# Replacements in a minibinder for a phage tail-completion protein

The target is a tail-completion protein from unclassified Caudoviricetes.

Target sequence: MSVYTDVIAMLNDTLSVPVFSDYVPETETSGAVALQEVSPDVATRILDGSKHGHTDVFRVTIVAASTTVVEGVIDELEALDNTQYGQFSKIYGQKILMEPKNAQQPVRRAWYDLTLKR

Starting binder sequence: GPPYVFTEEEKLAPVRNILNRPNLSDEEKQAKIIIFLRMVTAAAGGTATLEELEALAEELKEEVRRQ

The two are predicted to dock like this:
Amino acid sequence: MSVYTDVIAMLNDTLSVPVFSDYVPETETSGAVALQEVSPDVATRILDGSKHGHTDVFRVTIVAASTTVVEGVIDELEALDNTQYGQFSKIYGQKILMEPKNAQQPVRRAWYDLTLKR
Amino acid sequence: GPPYVFTEEEKLAPVRNILNRPNLSDEEKQAKIIIFLRMVTAAAGGTATLEELEALAEELKEEVRRQ
């Protein structure tokens, strides 16, 4: 089972909105997220050169018609910060960017990165 | 931002999604539905008591079952 699949499962256990791979379908207006892998697995080496501890970085793209929903989803993701889940011994979250309001765009977007230690 | 009023389908789709998740208990599903409906109410510029949110959750779950 891949790290990607485990992150999807974690998000499905955590979030009150749907979780998609790679992108949110254009038909979704009520609120949803999509998951992308940002950084390949990076292992920490100890003094003998062997690999210990692996770090993965994933980006959650949040899409909703309402900024209230975007902010609510960020609050749900923040609940994962400094916690554990399944194979991930530590999770760190960071809000990366929230798209500015644009009267011509029907949806709002934000990006939230998860750094996963295993 | 400006108020956003959810359509009926916009409320039903996330409830259907939560109900179909394989790893959640009925209690966990209910908790997530309540969290979502609180977002719906707040997005529209309003508030709701827990009792009102629970009533709405039951209504939406019944509608999902009819589909």

All structures and changes in binding described here come from computation, not measurement.

## A43N

Would the A43N mutant be a stronger or a weaker candidate for binding the target?

Much weaker, according to the prediction, so the starting design remains the incumbent, the best so far. Ala43, in the binder's second helix, rests against the target's Thr68. Asparagine is larger and more polar, and may suit that contact less well than a methyl group does. The mutant cannot be placed reliably on the target, so its own contacts are unknown.

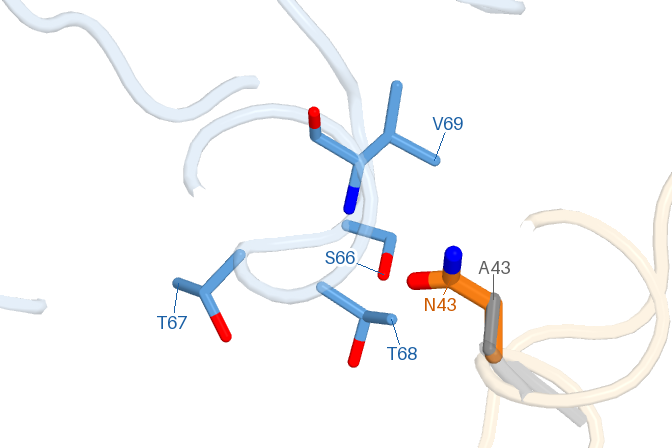
A43N laid onto the incumbent's pose, with the old side chain gray, the new one orange and target residues Ser66 to Val69 blue. Dashes in these pictures mark polar contacts in a single prediction; the description keeps to bonds found in a majority of the models.

## I18Y/R21T

Where does I18Y/R21T stand relative to the incumbent?

Far behind in predicted binding, with no dependable placement. The binder's Ile18, in the first helix, lies against target Ser16, while its loop residue Arg21 hydrogen-bonds to the target backbone at Asn12, Leu15 and Val17. Threonine is probably too short to make those bonds, and tyrosine adds a bulky ring. Either replacement could be responsible.

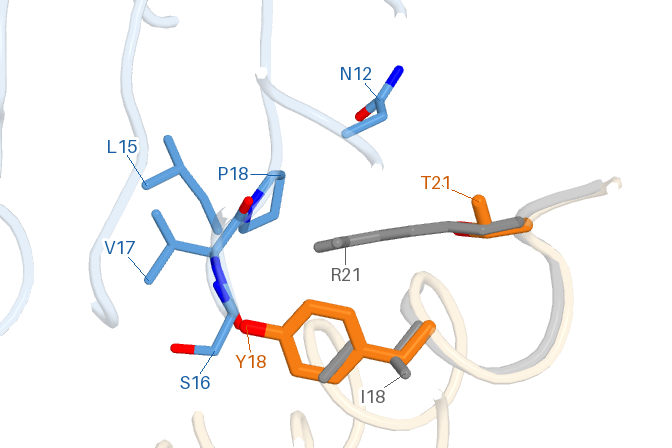
I18Y/R21T laid onto the incumbent's pose, with target Asn12 and Leu15 to Pro18.

## K32G

Can K32G be regarded as beneficial for engaging the target?

No, it is predicted to be highly detrimental. From the binder's second helix, Lys32 lies along target Asp13 and Thr14 and hydrogen-bonds to their backbone. Glycine has no side chain to do this and tends to loosen helices, which may explain why no clear binding mode emerges.

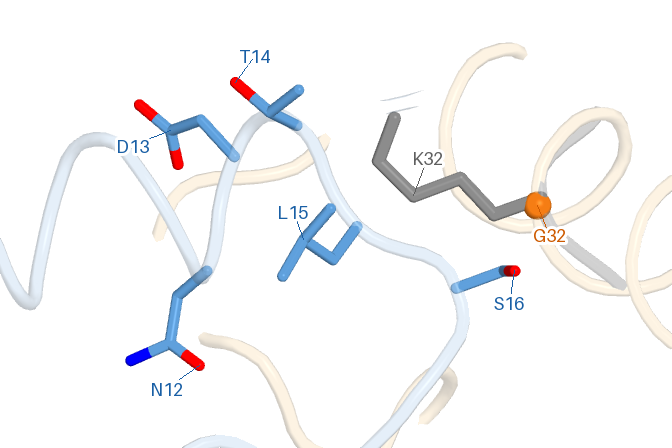
K32G laid onto the incumbent's pose, with target Asn12 to Ser16.

## P14V

How would you characterise the binding outcome of P14V?

Computed binding is severely impaired, and the mutant's position is uncertain. Pro14, in the binder's first helix, only grazes target Ser16 and Ser30, so its contacts do not explain so large a loss. Its rigid ring may help set the local backbone shape.

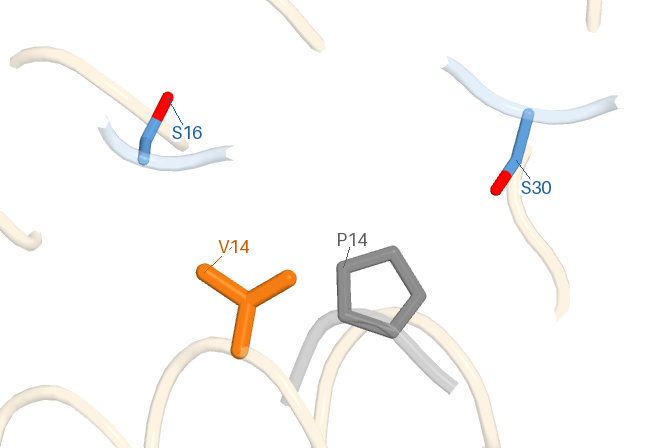
P14V beside target Ser16 and Ser30.

## A43L

Good or bad for binding: A43L?

Very bad, the prediction says, and no convincing complex forms. Leucine keeps binder position 43 nonpolar but puts a large, branched side chain where alanine meets target Thr68. The likely lesson is that this spot has little spare room.

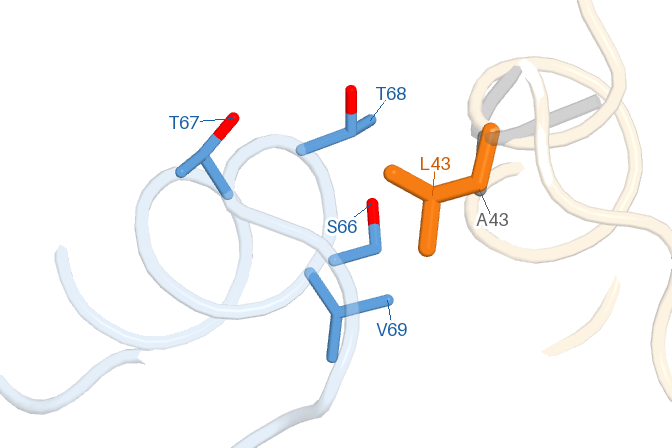
A43L laid onto the incumbent's pose, with target Ser66 to Val69.

## E10M/K32R

True or false: E10M/K32R strengthens binding?

False; predicted binding gets much weaker, with no trustworthy placement. Glu10, in the binder's first helix, hydrogen-bonds to target Thr29 and touches Ser30, and methionine is a poor hydrogen-bonding partner. Arginine keeps the charge of binder Lys32, but its broad tip may fit the target backbone at Asp13 and Thr14 differently. The two effects cannot be separated.

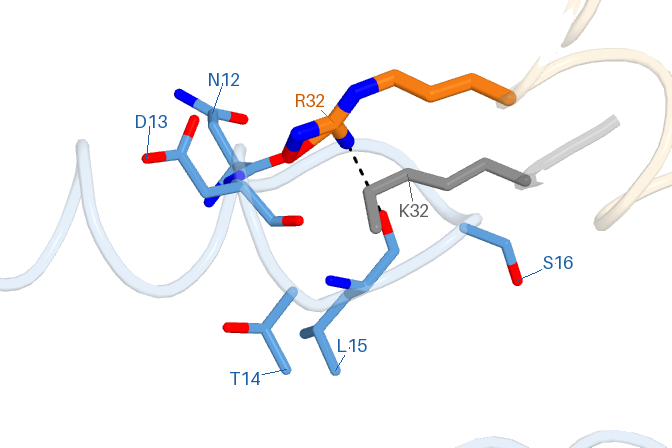
K32R beside target Asn12 to Ser16.

## A42L

Would A42L make a stronger or a weaker candidate?

A far weaker one, as modelled, with its binding mode unresolved. Ala42, in the binder's second helix, makes only marginal contact with target Thr68, so there is little interaction to lose. Leucine might crowd the target or the binder's own fold, but the contacts do not settle this.

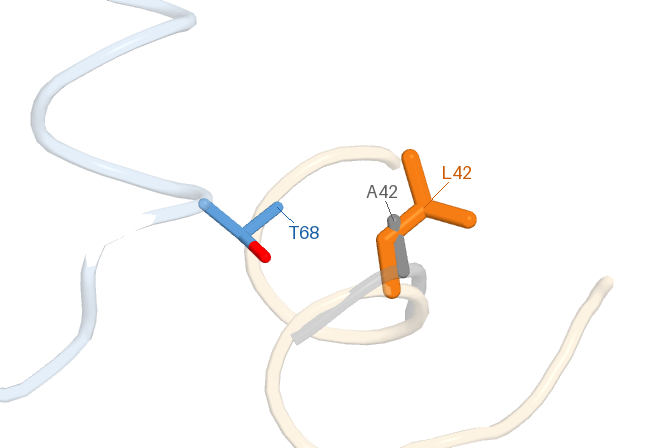
A42L beside target Thr68.

## A43Q

Where does the A43Q mutant stand against the incumbent?

Far behind in expected binding, and it cannot be positioned with confidence. Glutamine is more flexible than asparagine, yet it does not rescue the contact that binder Ala43 makes with target Thr68. This again suggests a close approach with no space for a long side chain.

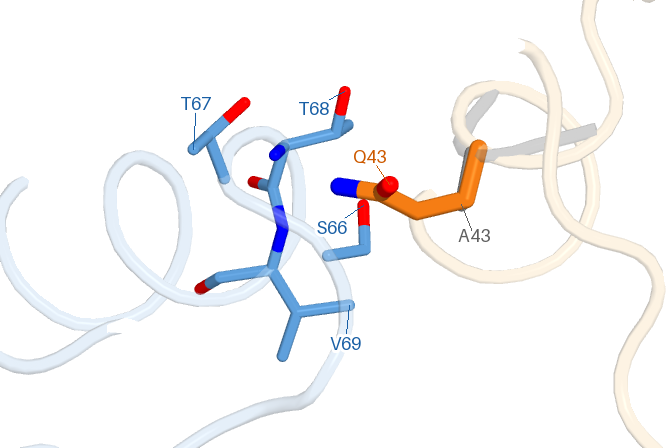
A43Q laid onto the incumbent's pose, with target Ser66 to Val69.

## L24V

Is L24V beneficial for engaging the target?

No, it is computed to be very harmful and leaves the complex ill defined. Leu24 reaches from a binder loop to target Asp13. Valine is also hydrophobic, but it is shorter and branches nearer the backbone, so it may fall short of the target or reshape the loop that also carries Arg21.

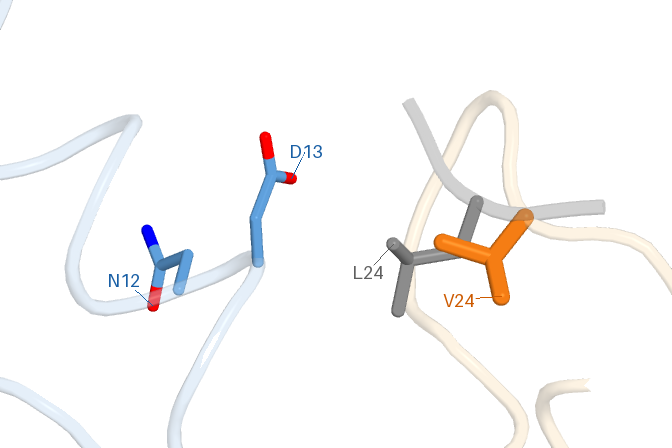
L24V beside target Asn12 and Asp13.

## A43S

What is the binding outcome of A43S?

Greatly impaired binding is predicted, without a reliable placement. Serine adds only a hydroxyl to the binder methyl group facing target Thr68, so bulk alone is an unlikely explanation. Taken with asparagine, leucine and glutamine, it suggests that position 43 needs to be both small and nonpolar. Alanine's strong preference for helices may also matter.

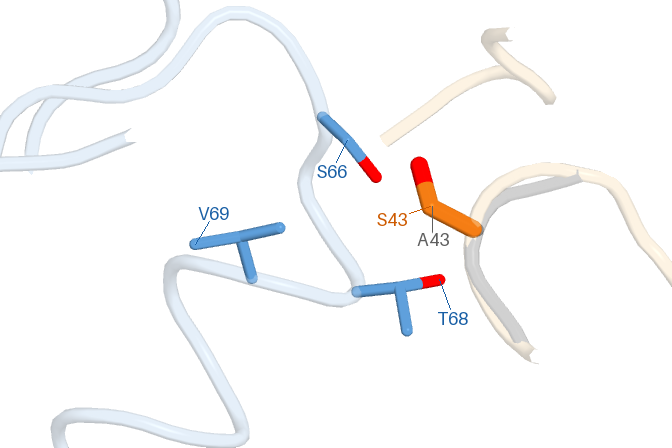
A43S laid onto the incumbent's pose, with target Ser66, Thr68 and Val69.

## N17I/R21I

Is N17I/R21I good or bad for binding?

Very bad in the model, which finds no settled arrangement. Asn17, in the binder's first helix, leans on target Pro18, and binder Arg21 bonds to the target backbone at Asn12, Leu15 and Val17. An isoleucine side chain cannot donate hydrogen bonds. Losing arginine is a plausible cause, though once more a second replacement clouds the attribution.

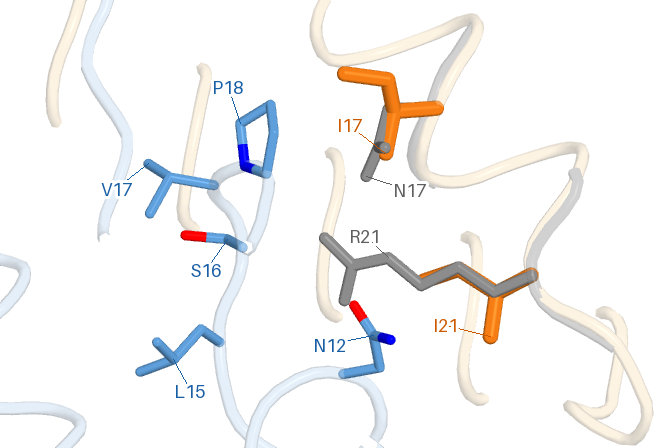
N17I/R21I laid onto the incumbent's pose, with target Asn12 and Leu15 to Pro18.

## I18E

True or false: I18E strengthens binding?

False; binding is expected to be far weaker, and the new contacts cannot be established. Binder Ile18 offers a nonpolar surface to target Ser16. Glutamate brings a charge that is costly to withdraw from water, and it may find no partner here to compensate.

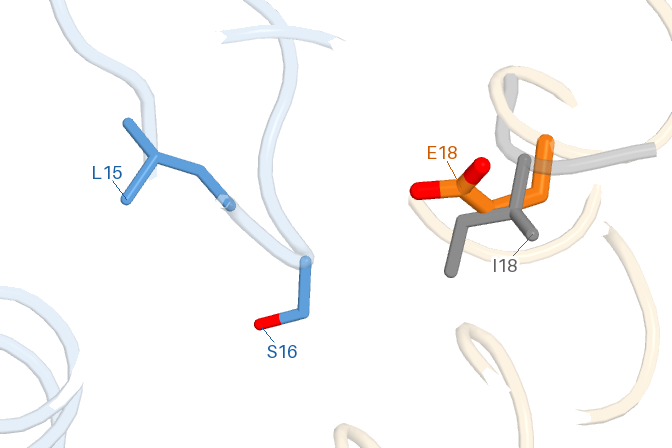
I18E beside target Leu15 and Ser16.

## E10Q

Would the E10Q mutant be a stronger or a weaker candidate?

Much stronger, by prediction, and it becomes the incumbent. Like glutamate, binder Gln10 hydrogen-bonds to target Thr29, and its backbone now bonds to target Ser30, where there was only packing before. Glutamine has nearly the same shape, but it is neutral and can donate hydrogen bonds as well as accept them. That probably suits this polar target loop better than a negative charge.

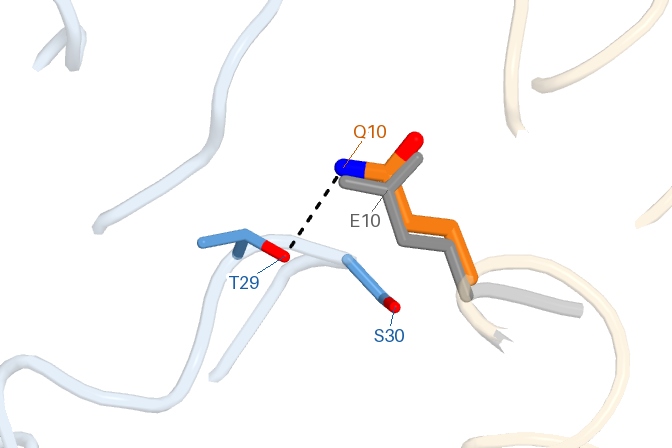
E10Q beside target Thr29 and Ser30.

## N23M

Where does adding N23M leave the design relative to the E10Q incumbent?

Behind it in predicted binding, so the replacement is dropped. Asparagine and methionine at this binder loop position both just brush target Asp13, so the contacts offer no explanation. Asparagine may simply support the loop's shape better.

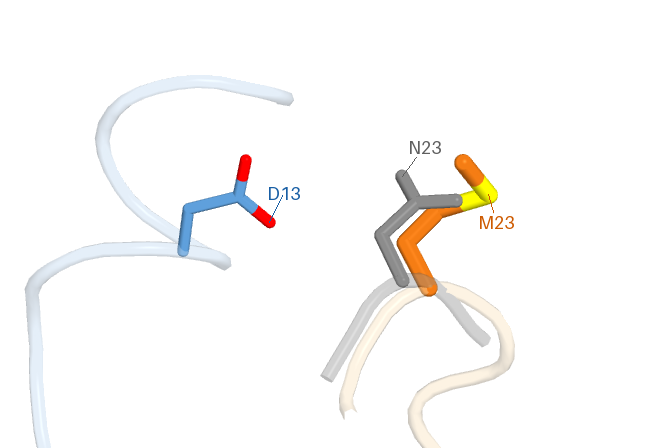
N23M beside target Asp13.

## I35T/E59R

Can I35T/E59R be regarded as beneficial for engaging the target?

Yes, a benefit is predicted, and both replacements join E10Q in the incumbent. Binder position 35, in the second helix, skims target Ser16 and Glu76 before and after, and threonine may suit those polar neighbours better than isoleucine. Position 59, in the binder's third helix, has no lasting target contact with either side chain, although reversing its charge could affect the fold or longer-range attraction. Neither replacement can be credited alone.

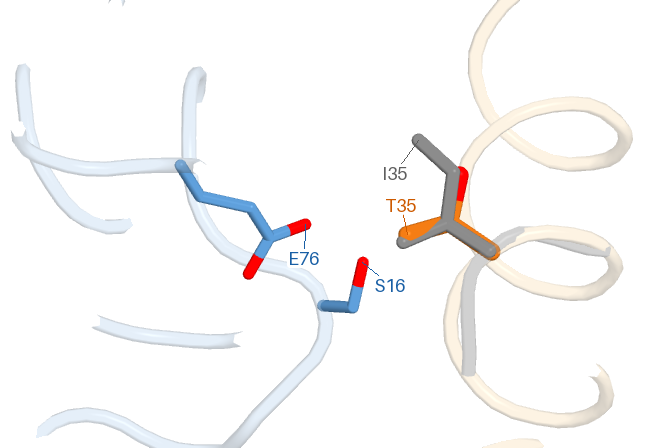
I35T beside target Ser16 and Glu76.

## T35S

How does binding fare with T35S?

It is impaired in the prediction, so Thr35 stays. Binder Ser35 forms hydrogen bonds to target Ser16 and Glu76, which threonine hardly contacts, so the contacts alone would suggest the opposite result. The bonds may merely replace bonds to water, while threonine's methyl group may contribute useful packing.

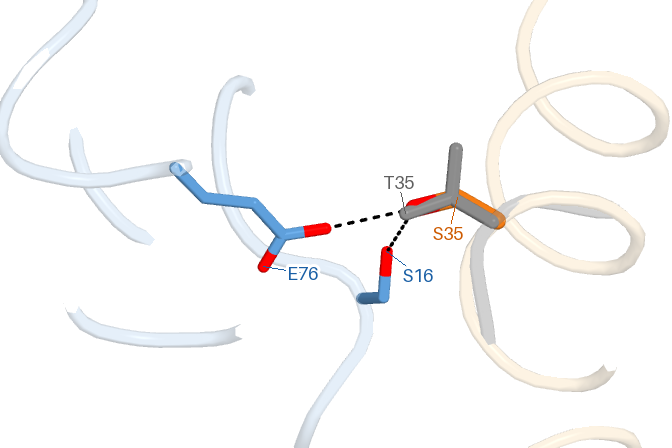
T35S beside target Ser16 and Glu76.

## F36W

Good or bad for binding: F36W?

Good, as computed, and it is carried forward. Phe36, in the binder's second helix, makes only glancing contact with target Ser16, Val17 and Ser30. Tryptophan settles against target Val17, Ser30 and Val69, while binder Phe6 gains contact with target Ala65 and Ser66. The larger ring appears to fill space that phenylalanine leaves open, bridging separate stretches of the target chain.

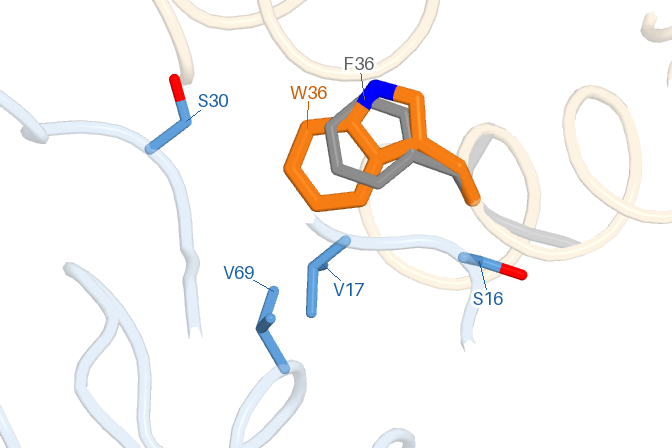
F36W beside target Ser16, Val17, Ser30 and Val69.

## I18V

True or false: I18V strengthens binding?

False; predicted binding is essentially unchanged, and the incumbent keeps Ile18. Valine, one carbon smaller, retains only a faint contact with target Ser16. Binder Pro14 also loses its packing against target Ser30, and the backbone of binder Lys32 loses a hydrogen bond to target Ser16. These losses seem to cost little, suggesting that position 18 tolerates a smaller nonpolar side chain far better than a negative one.

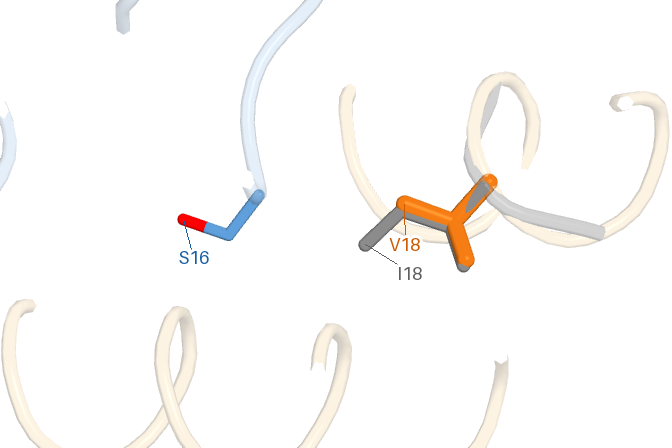
I18V beside target Ser16.

## E10Q/I35T/F36W/E59R

Which design comes out best overall?

The E10Q/I35T/F36W/E59R mutant, which is predicted to bind far better than the starting design and has a confidently modelled interface.

Final binder sequence: GPPYVFTEEQKLAPVRNILNRPNLSDEEKQAKIITWLRMVTAAAGGTATLEELEALAERLKEEVRRQ

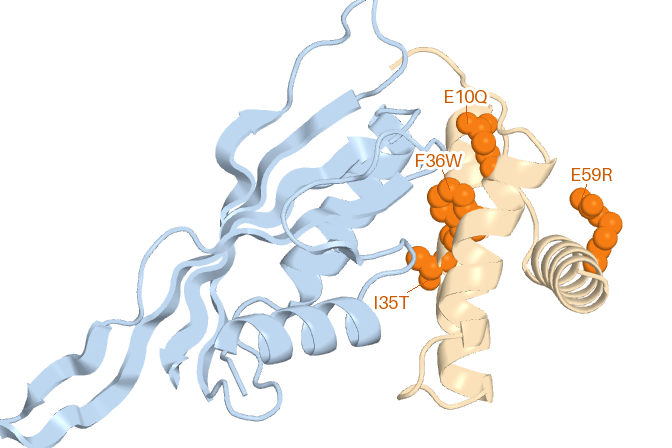
The whole final complex, with the target pale blue, the binder pale orange and the side chains that differ from the start as orange spheres.

What does this target want from a binder?

The predictions favor hydrogen-bond donors that reach the target's exposed backbone. Binder Arg21 bonds to it at Asn12, Leu15 and Val17, binder Lys32 at Asp13 and Thr14, and binder Gln10 at Thr29. A neutral amide in place of the acid at position 10 gives the largest predicted gain.

They also favor well-fitted nonpolar packing around target Val69, which the binder's Phe6, Trp36 and Met39 all touch. Of these, only position 36 is varied, and it prefers the larger ring. Near target Thr68, the binder does best with alanine at 42 and 43. Elsewhere on the binder, the predictions support Pro14, Asn23, Leu24 and either isoleucine or valine at 18. Thr35 and Arg59 are supported as a pair, with threonine preferred to serine at 35.

They argue against bulk at binder positions 42 and 43, even a small polar group at 43, negative charge at 10 or 18, and removing the long donor at 32 or, less certainly, at 21. They also caution against judging by contacts alone: a residue with little contact, such as binder Pro14 in the starting design, can matter greatly, and added hydrogen bonds need not improve predicted binding.